# Mutating a nanobody against L-dopachrome isomerase

The target, L-dopachrome isomerase from Panagrolaimus: MPIVKLYTNHKVTANFGKDFSAFLSTTLNKPSSGLFVIVKDQEALTLGGESDDRIVVLELKAVGILNNTSNIGYARAITEYLTQCIDVKPERCIIDFVLLDPAFIGRQGTTVEELLKIEK

The starting nanobody: QVQLVESGGGLVQAGGSLRLSCAASGFTDGISSMAWFRRAPGKEREFVAAILFRVDFAYYTDSVKGRFTISRDHAKNTVSLQMNSLRPEDTAVYYCAAREYKSRSKTWSYYWGQGTRVTVSA

Backbone model:
């Protein structure tokens, strides 16, 4: 289950979270029902000592889909989408990929590790 | 040389349909995405639709969702914009755009076509 947090100093539209979730579902090859997307807009952000131009910081936490090869592809697709939708420059769009341990993620009253054993 | 060539513009009555096409050539690293933008008389250029090639994901500005469909030919660097249920406010010059990630310089390059005119009469 990917857990995704987007921070930006820009104000996004009301539909941005839903639209971004659909994009991530395709990009990560994960069903939308398995995505948790948090959007924090209009945040006080600074990059390189500057706050005047748009900034995006994305935390993308996931079990089992993250490695350097895949992350290159994810970073290109996500940066392209966000530069269009938020009008952020690519160099001001930062992605923090976090590989999660399924034993340390709780869902449905148990761990993801236990759920993966059942879903065979 | 990178080239984007649009075609398919014209005059159509409200409620009608047009299909725009854009052929791309001359890219060295390969196209990351292609998009359509439009400029109505007296207004600034606005985003219409894009398709991301890596993930084959299409997305649209709200005013065209459900009416316009962007698609690509996987064998060619060609994209199309099927425009249905056209309205007079869709009248604009439509521009094809492409983005390329230059691996060597680690920069994004952006390319534009010359545009094709679409006129929707009431």
């Amino acid at each position: 289950m990917p857990i995704v947090k987007l921070y930006t100093n820009h104000k996004v539209t009301a539909n941005f979270g839903k639209d971004f979730s659909a994009f991530l579902s395709t990009t990560l090859n994960k069903p939308s029902s398995g995505l948790f997307v948090i959007v924090k807009d209009q945040e006080a952000l600074t990059l390189g000592g500057e706050s005047d131009d748009r900034i995006v910081v994305l935390e993308l936490k996931a079990v089992g889909i993250l490695n350097n090869t895949s992350n290159i592809g994810y970073a290109r697709a996500i940066t392209e989408y966000l530069t269009q939708c938020i009008d952020v420059k690519p160099e001001r769009c930062i992605i923090d990929f976090v590989l999660l341990d399924p034993a340390f993620i709780g869902r449905q009253g148990t761990t993801v590790e236990e759920l993966l054993k059942i879903e065979k | 040389q990178v080239q984007l060539v649009e075609s398919g513009g014209g005059l159509v009555q409200a409620g009608g349909s047009l299909r725009l096409s854009c052929a791309a050539s001359g890219f060295t690293d390969g196209i990351s995405s292609m998009a359509w933008f439009r400029r109505a008389p007296g207004k600034e250029r606005e985003f219409v639709a894009a398709i991301l090639f890596r993930v084959d994901f299409a997305y649209y500005t709200d005013s065209v969702k459900g009416r316009f469909t962007i698609s690509r030919d996987h064998a060619k660097n060609t994209v199309s914009l099927q425009m249905n249920s056209l309205r007079p406010e869709d009248t604009a010059v439509y521009y094809c755009a492409a983005r390329e990630y230059k691996s060597r310089s680690k920069t994004w390059s952006y390319y534009w076509g010359q545009g094709t005119r679409v006129t929707v009469s009431a």

The site is mostly helical. One stretch of the target supplies Asp19, Ala22, Phe23, Thr26 and Thr27, another runs from Arg76 through Glu80 to Cys85, and a loop adds Pro90. All structures and binding changes here come from computation, not measurement. Numbering is sequential along each chain, and every mutation is in the binder.

## Val55→Ser

Val55, in CDR2, rests against the target's Thr27. How does a serine variant compare with the starting design on predicted binding?

It falls behind. No reliable pose emerges, but a small polar side chain may be a poor substitute for valine's nonpolar surface.

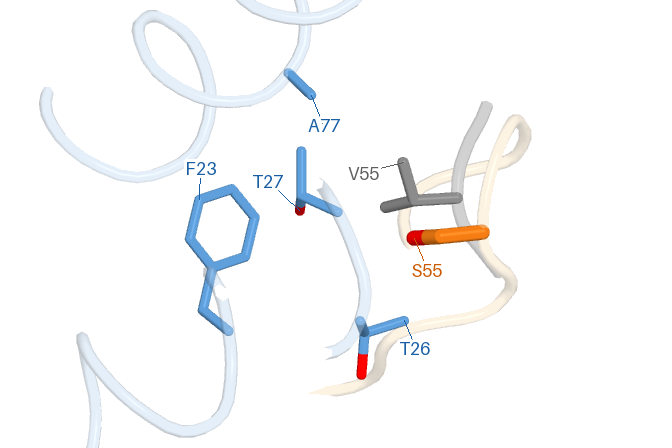
Val55→Ser near target Phe23, Thr26, Thr27 and Ala77, with the old side chain gray, the new one orange and target residues blue. Here and below, any dashes link polar atoms that lie close in one sampled model; the text counts only contacts that most of the models share.

## Phe57→Tyr, Tyr59→Thr and Arg99→Lys

In CDR2, Phe57 lies on target Ala22, Phe23 and Thr26, and Tyr59 on Tyr81, Gln84 and Cys85. CDR3's Arg99 hydrogen-bonds to target Thr83 and the Glu80 backbone. Is binding predicted to improve with tyrosine, threonine and lysine in their respective places?

No, it worsens. The variant cannot be placed with confidence. Lost aromatic packing or hydrogen bonds could be responsible, but no single mutation can be blamed.

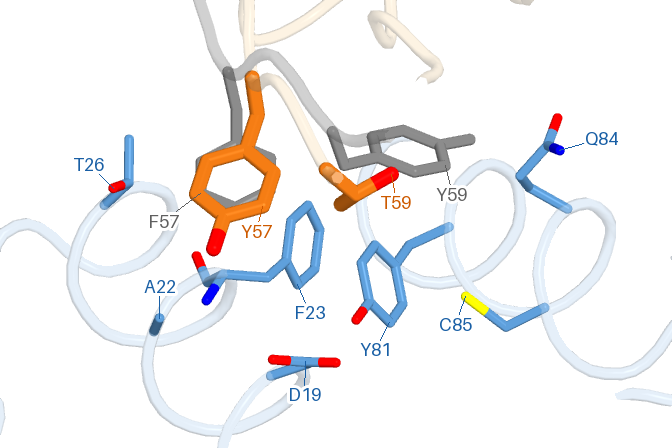
Phe57→Tyr and Tyr59→Thr with target Asp19, Ala22, Phe23, Thr26, Tyr81, Gln84 and Cys85.

## Val55→Tyr

This trial swaps the valine beside target Thr27 for a large aromatic residue. What does that do to computed affinity?

It decreases, and the new contacts are uncertain. Since serine also loses, the position seems to suit a compact, nonpolar side chain.

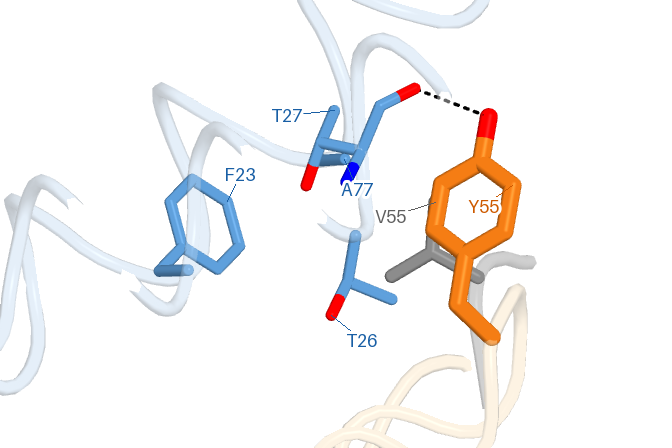
Val55→Tyr with target Phe23, Thr26, Thr27 and Ala77.

## Phe57→Lys

Phe57's ring covers target Ala22, Phe23 and Thr26. What affinity change is expected with lysine there?

A decrease. There is no dependable pose to inspect, but a flexible, charged chain probably covers this largely nonpolar patch less well than a flat ring.

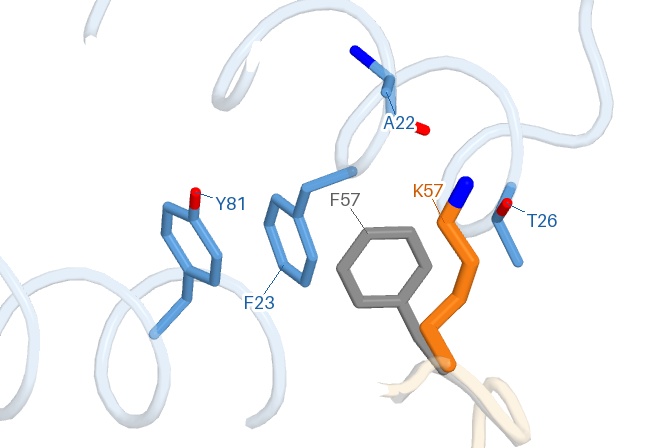
Phe57→Lys laid onto the earlier pose, with target Ala22, Phe23, Thr26 and Tyr81.

## Ser33→Met

Ser33, in CDR1, sits against target Glu80 and hydrogen-bonds to it. Where does a methionine variant stand on predicted binding?

Behind the start, which remains the best design so far. Its placement is uncertain, though methionine's extra length and lack of a hydroxyl are both plausible causes.

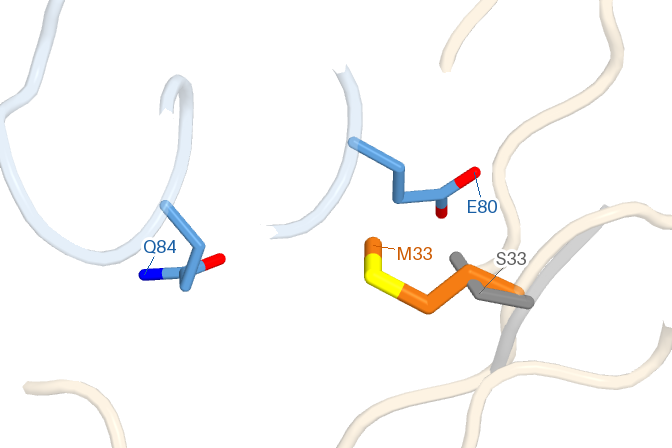
Ser33→Met laid onto the earlier pose, with target Glu80 and Gln84.

## Tyr110→Leu

Tyr110, in CDR3, only grazes target Pro90. Is the nanobody predicted to bind better with leucine?

Yes, far better, and this becomes the best design so far. Leu110 makes no lasting target contact. Elsewhere, binder Ser32 gains a hydrogen bond to target Glu80, while Ser33 keeps its own bond but loses its packing there. The effect may be indirect; the contacts at position 110 do not explain it.

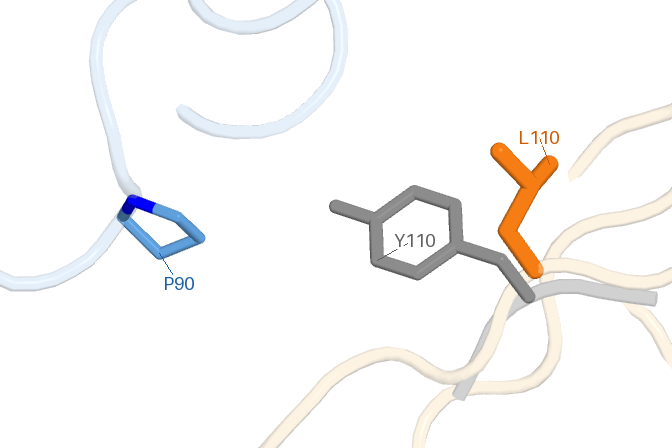
Tyr110→Leu with target Pro90.

## Ser33→His

With Leu110 carried forward, Ser33 still hydrogen-bonds to target Glu80. How does histidine at position 33 affect modelled affinity?

It drops sharply, with no trustworthy pose. Histidine can donate a hydrogen bond, yet it loses as methionine does, which suggests that space is tight here.

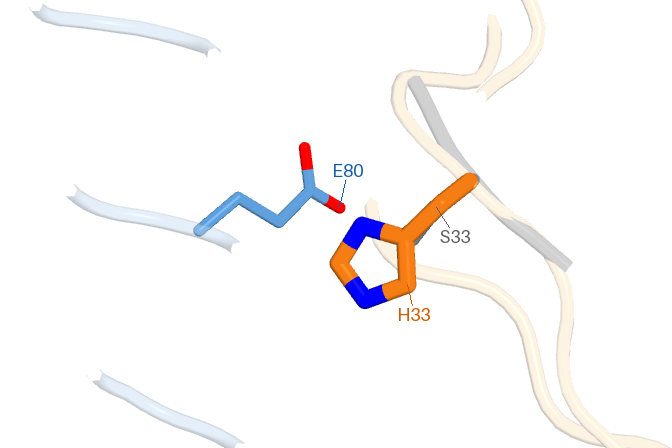
Ser33→His laid onto the earlier pose, with target Glu80.

## Arg54→Ser

Arg54, in CDR2, touches target Gly73 and lies close to target Arg76. What is the expected affinity change with serine?

An increase, so Ser54 joins Leu110 in the best design so far. Serine just brushes target Ala77, and binder Trp108 gains a hydrogen bond to target Glu80. Relieving the repulsion between positive charges likely outweighs the lost packing.

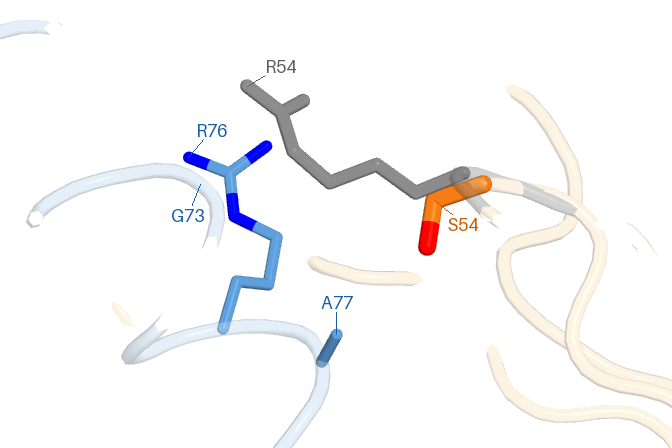
Arg54→Ser with target Gly73, Arg76 and Ala77.

## Tyr101→Trp

Tyr101, in CDR3, leans on target Arg76. How does a tryptophan variant stack up against the best design so far on predicted binding?

Roughly level, so tyrosine stays. Trp101 meets the same arginine, and either ring apparently offers an adequate face for it.

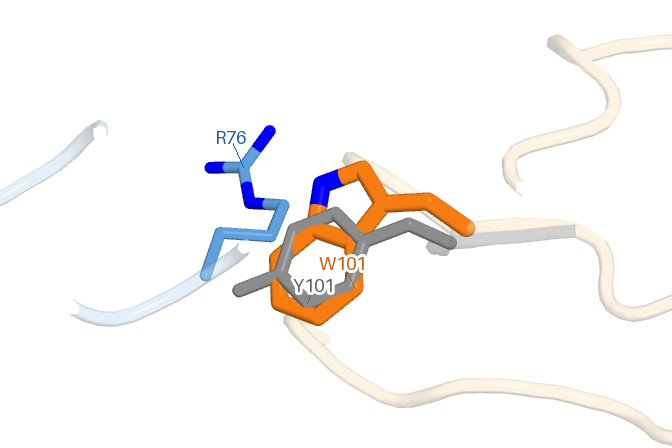
Tyr101→Trp with target Arg76.

## Lys102→Asn

Lys102, in CDR3, has no persistent contact with the target. Does asparagine improve predicted binding?

No, it is about the same, and the mutation is set aside. Asn102 also makes no stable contact, which probably explains why removing the charge matters little.

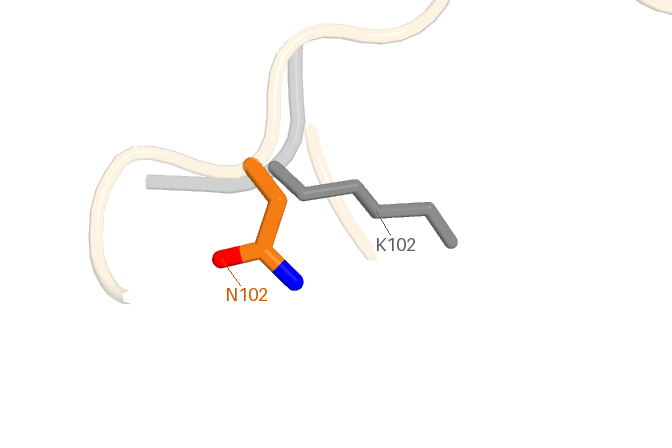
Lys102→Asn, with no target residue close enough to draw.

## Ser32→Thr

Ser32, in CDR1, hydrogen-bonds to target Glu80. What effect does threonine have on computed affinity?

Nothing discernible, and the best design so far is unchanged. Thr32 makes the same bond, and its extra methyl group appears to be tolerated.

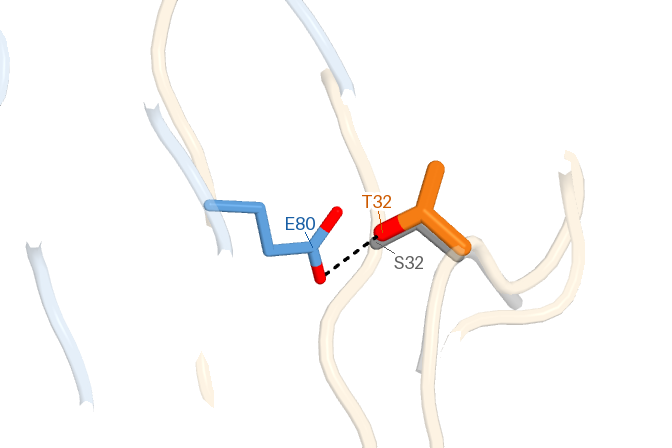
Ser32→Thr with target Glu80.

## Tyr101→Asp

Here aspartate replaces the ring that lies against target Arg76. What affinity change is expected?

A large decrease. Despite their opposite charges, Asp101 forms no steady contact with Arg76. The pose shifts, binder Leu52 loses its packing against target Tyr81, and binder Trp108 loses its hydrogen bond to Glu80. Given that tryptophan is tolerated, aromatic surface seems to matter more here than complementary charge.

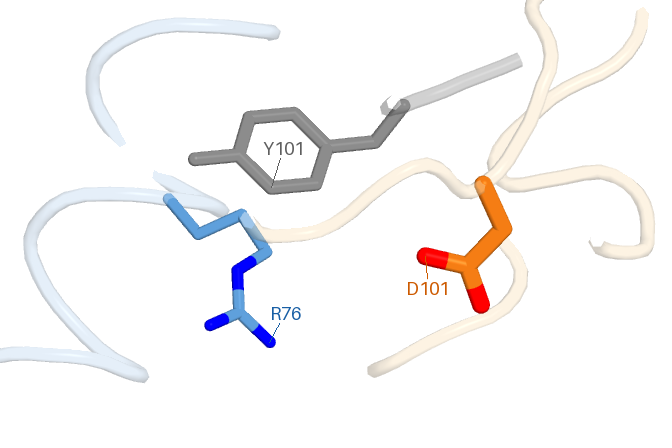
Tyr101→Asp with target Arg76.

## Leu52→Tyr, Arg99→Tyr and Tyr101→Asp

CDR2's Leu52 nestles among target Phe23, Glu80 and Tyr81. Binder Arg99 now simply rests against Glu80, and Tyr101 against Arg76. With tyrosines at 52 and 99 and aspartate at 101, how does predicted binding compare with the best design so far?

It falls far behind, and the pose is unresolved. Tyr101→Asp causes a large loss alone, so this trial says little about either new tyrosine.

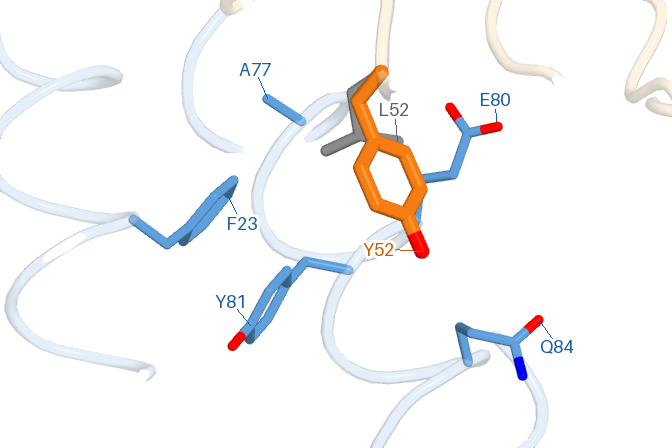
Leu52→Tyr laid onto the earlier pose, with target Phe23, Ala77, Glu80, Tyr81 and Gln84.

## Ser33→Arg

Ser33's hydrogen-bond partner, target Glu80, is negatively charged. Is binding predicted to improve with arginine at position 33?

No, it is far worse, and no convincing pose appears. Methionine, histidine and arginine differ chemically but are all larger than serine, so crowding is the likeliest shared cause.

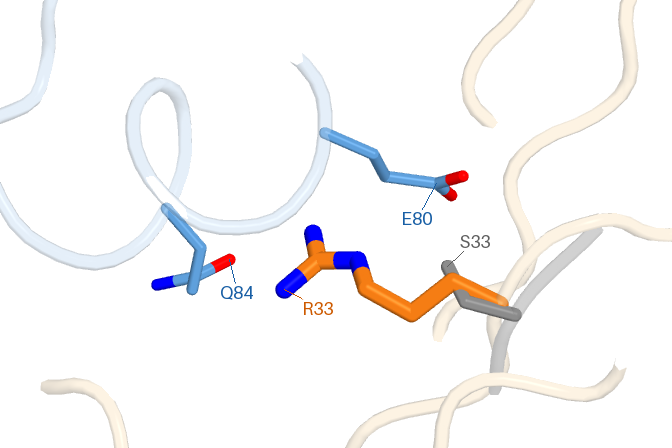
Ser33→Arg laid onto the earlier pose, with target Glu80 and Gln84.

## Ser32→Thr, Lys102→Asn and Leu110→Tyr

Ser32 hydrogen-bonds to target Glu80, while Lys102 and Leu110 have no steady target partners. How do threonine, asparagine and a restored tyrosine together affect modelled affinity?

It increases, and all three are kept. Thr32 retains the Glu80 bond, Asn102 still has no partner, and Tyr110 now hydrogen-bonds to target Gln84. Binder Arg99 regains its bonds to target Thr83 and the Glu80 backbone.

The first two mutations are neutral individually, which makes Tyr110 a tempting explanation. However, its return is not tested alone, and leucine is strongly favored in the starting sequence. The gain belongs to the combination, and the preference at 110 appears to depend on context.

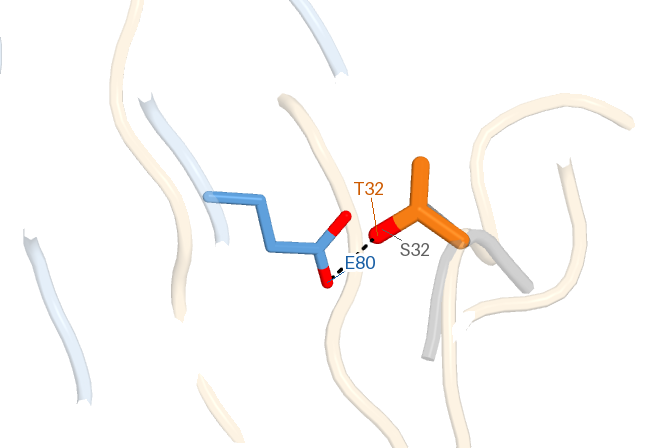
Ser32→Thr with target Glu80.

## The resulting design

The best design overall is: QVQLVESGGGLVQAGGSLRLSCAASGFTDGITSMAWFRRAPGKEREFVAAILFSVDFAYYTDSVKGRFTISRDHAKNTVSLQMNSLRPEDTAVYYCAAREYNSRSKTWSYYWGQGTRVTVSA

It differs from the start by Ser32→Thr, Arg54→Ser and Lys102→Asn. Its predicted binding is far better, and its interface is modelled with confidence.

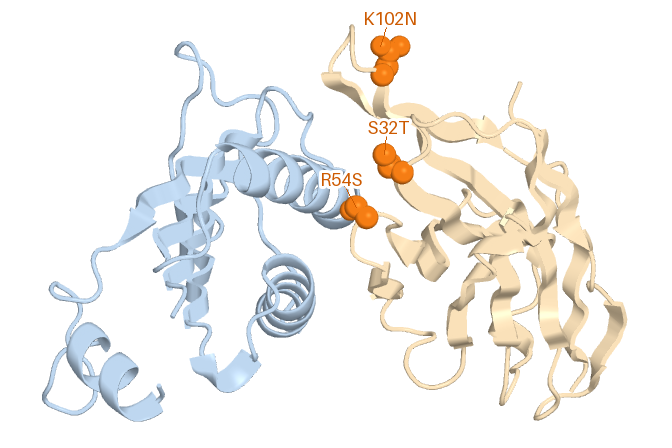
The whole final complex, with the target pale blue, the binder pale orange and side chains that differ from the start as orange spheres.

## What this target wants from a binder

Around target Glu80, the predictions favor small hydroxyl side chains: serine at binder position 33, and serine or threonine at 32. Over the patch from target Ala22 to Thr27, they favor compact, nonpolar Val55 and aromatic Phe57. Beside target Arg76, they favor an aromatic ring at 101 and neutral serine over arginine at 54.

Binder Phe47, Leu52, Tyr59 and Trp108 add packing, Arg99 adds hydrogen bonds, and Lys65 forms a salt bridge with target Asp19, though none is tested alone. Position 102 accepts lysine or asparagine, while 110 is best judged together with the rest of the sequence.

The predictions disfavor bulk at 33, serine or tyrosine at 55, lysine at 57 and aspartate at 101. An opposite charge nearby does not appear to make up for a poor fit.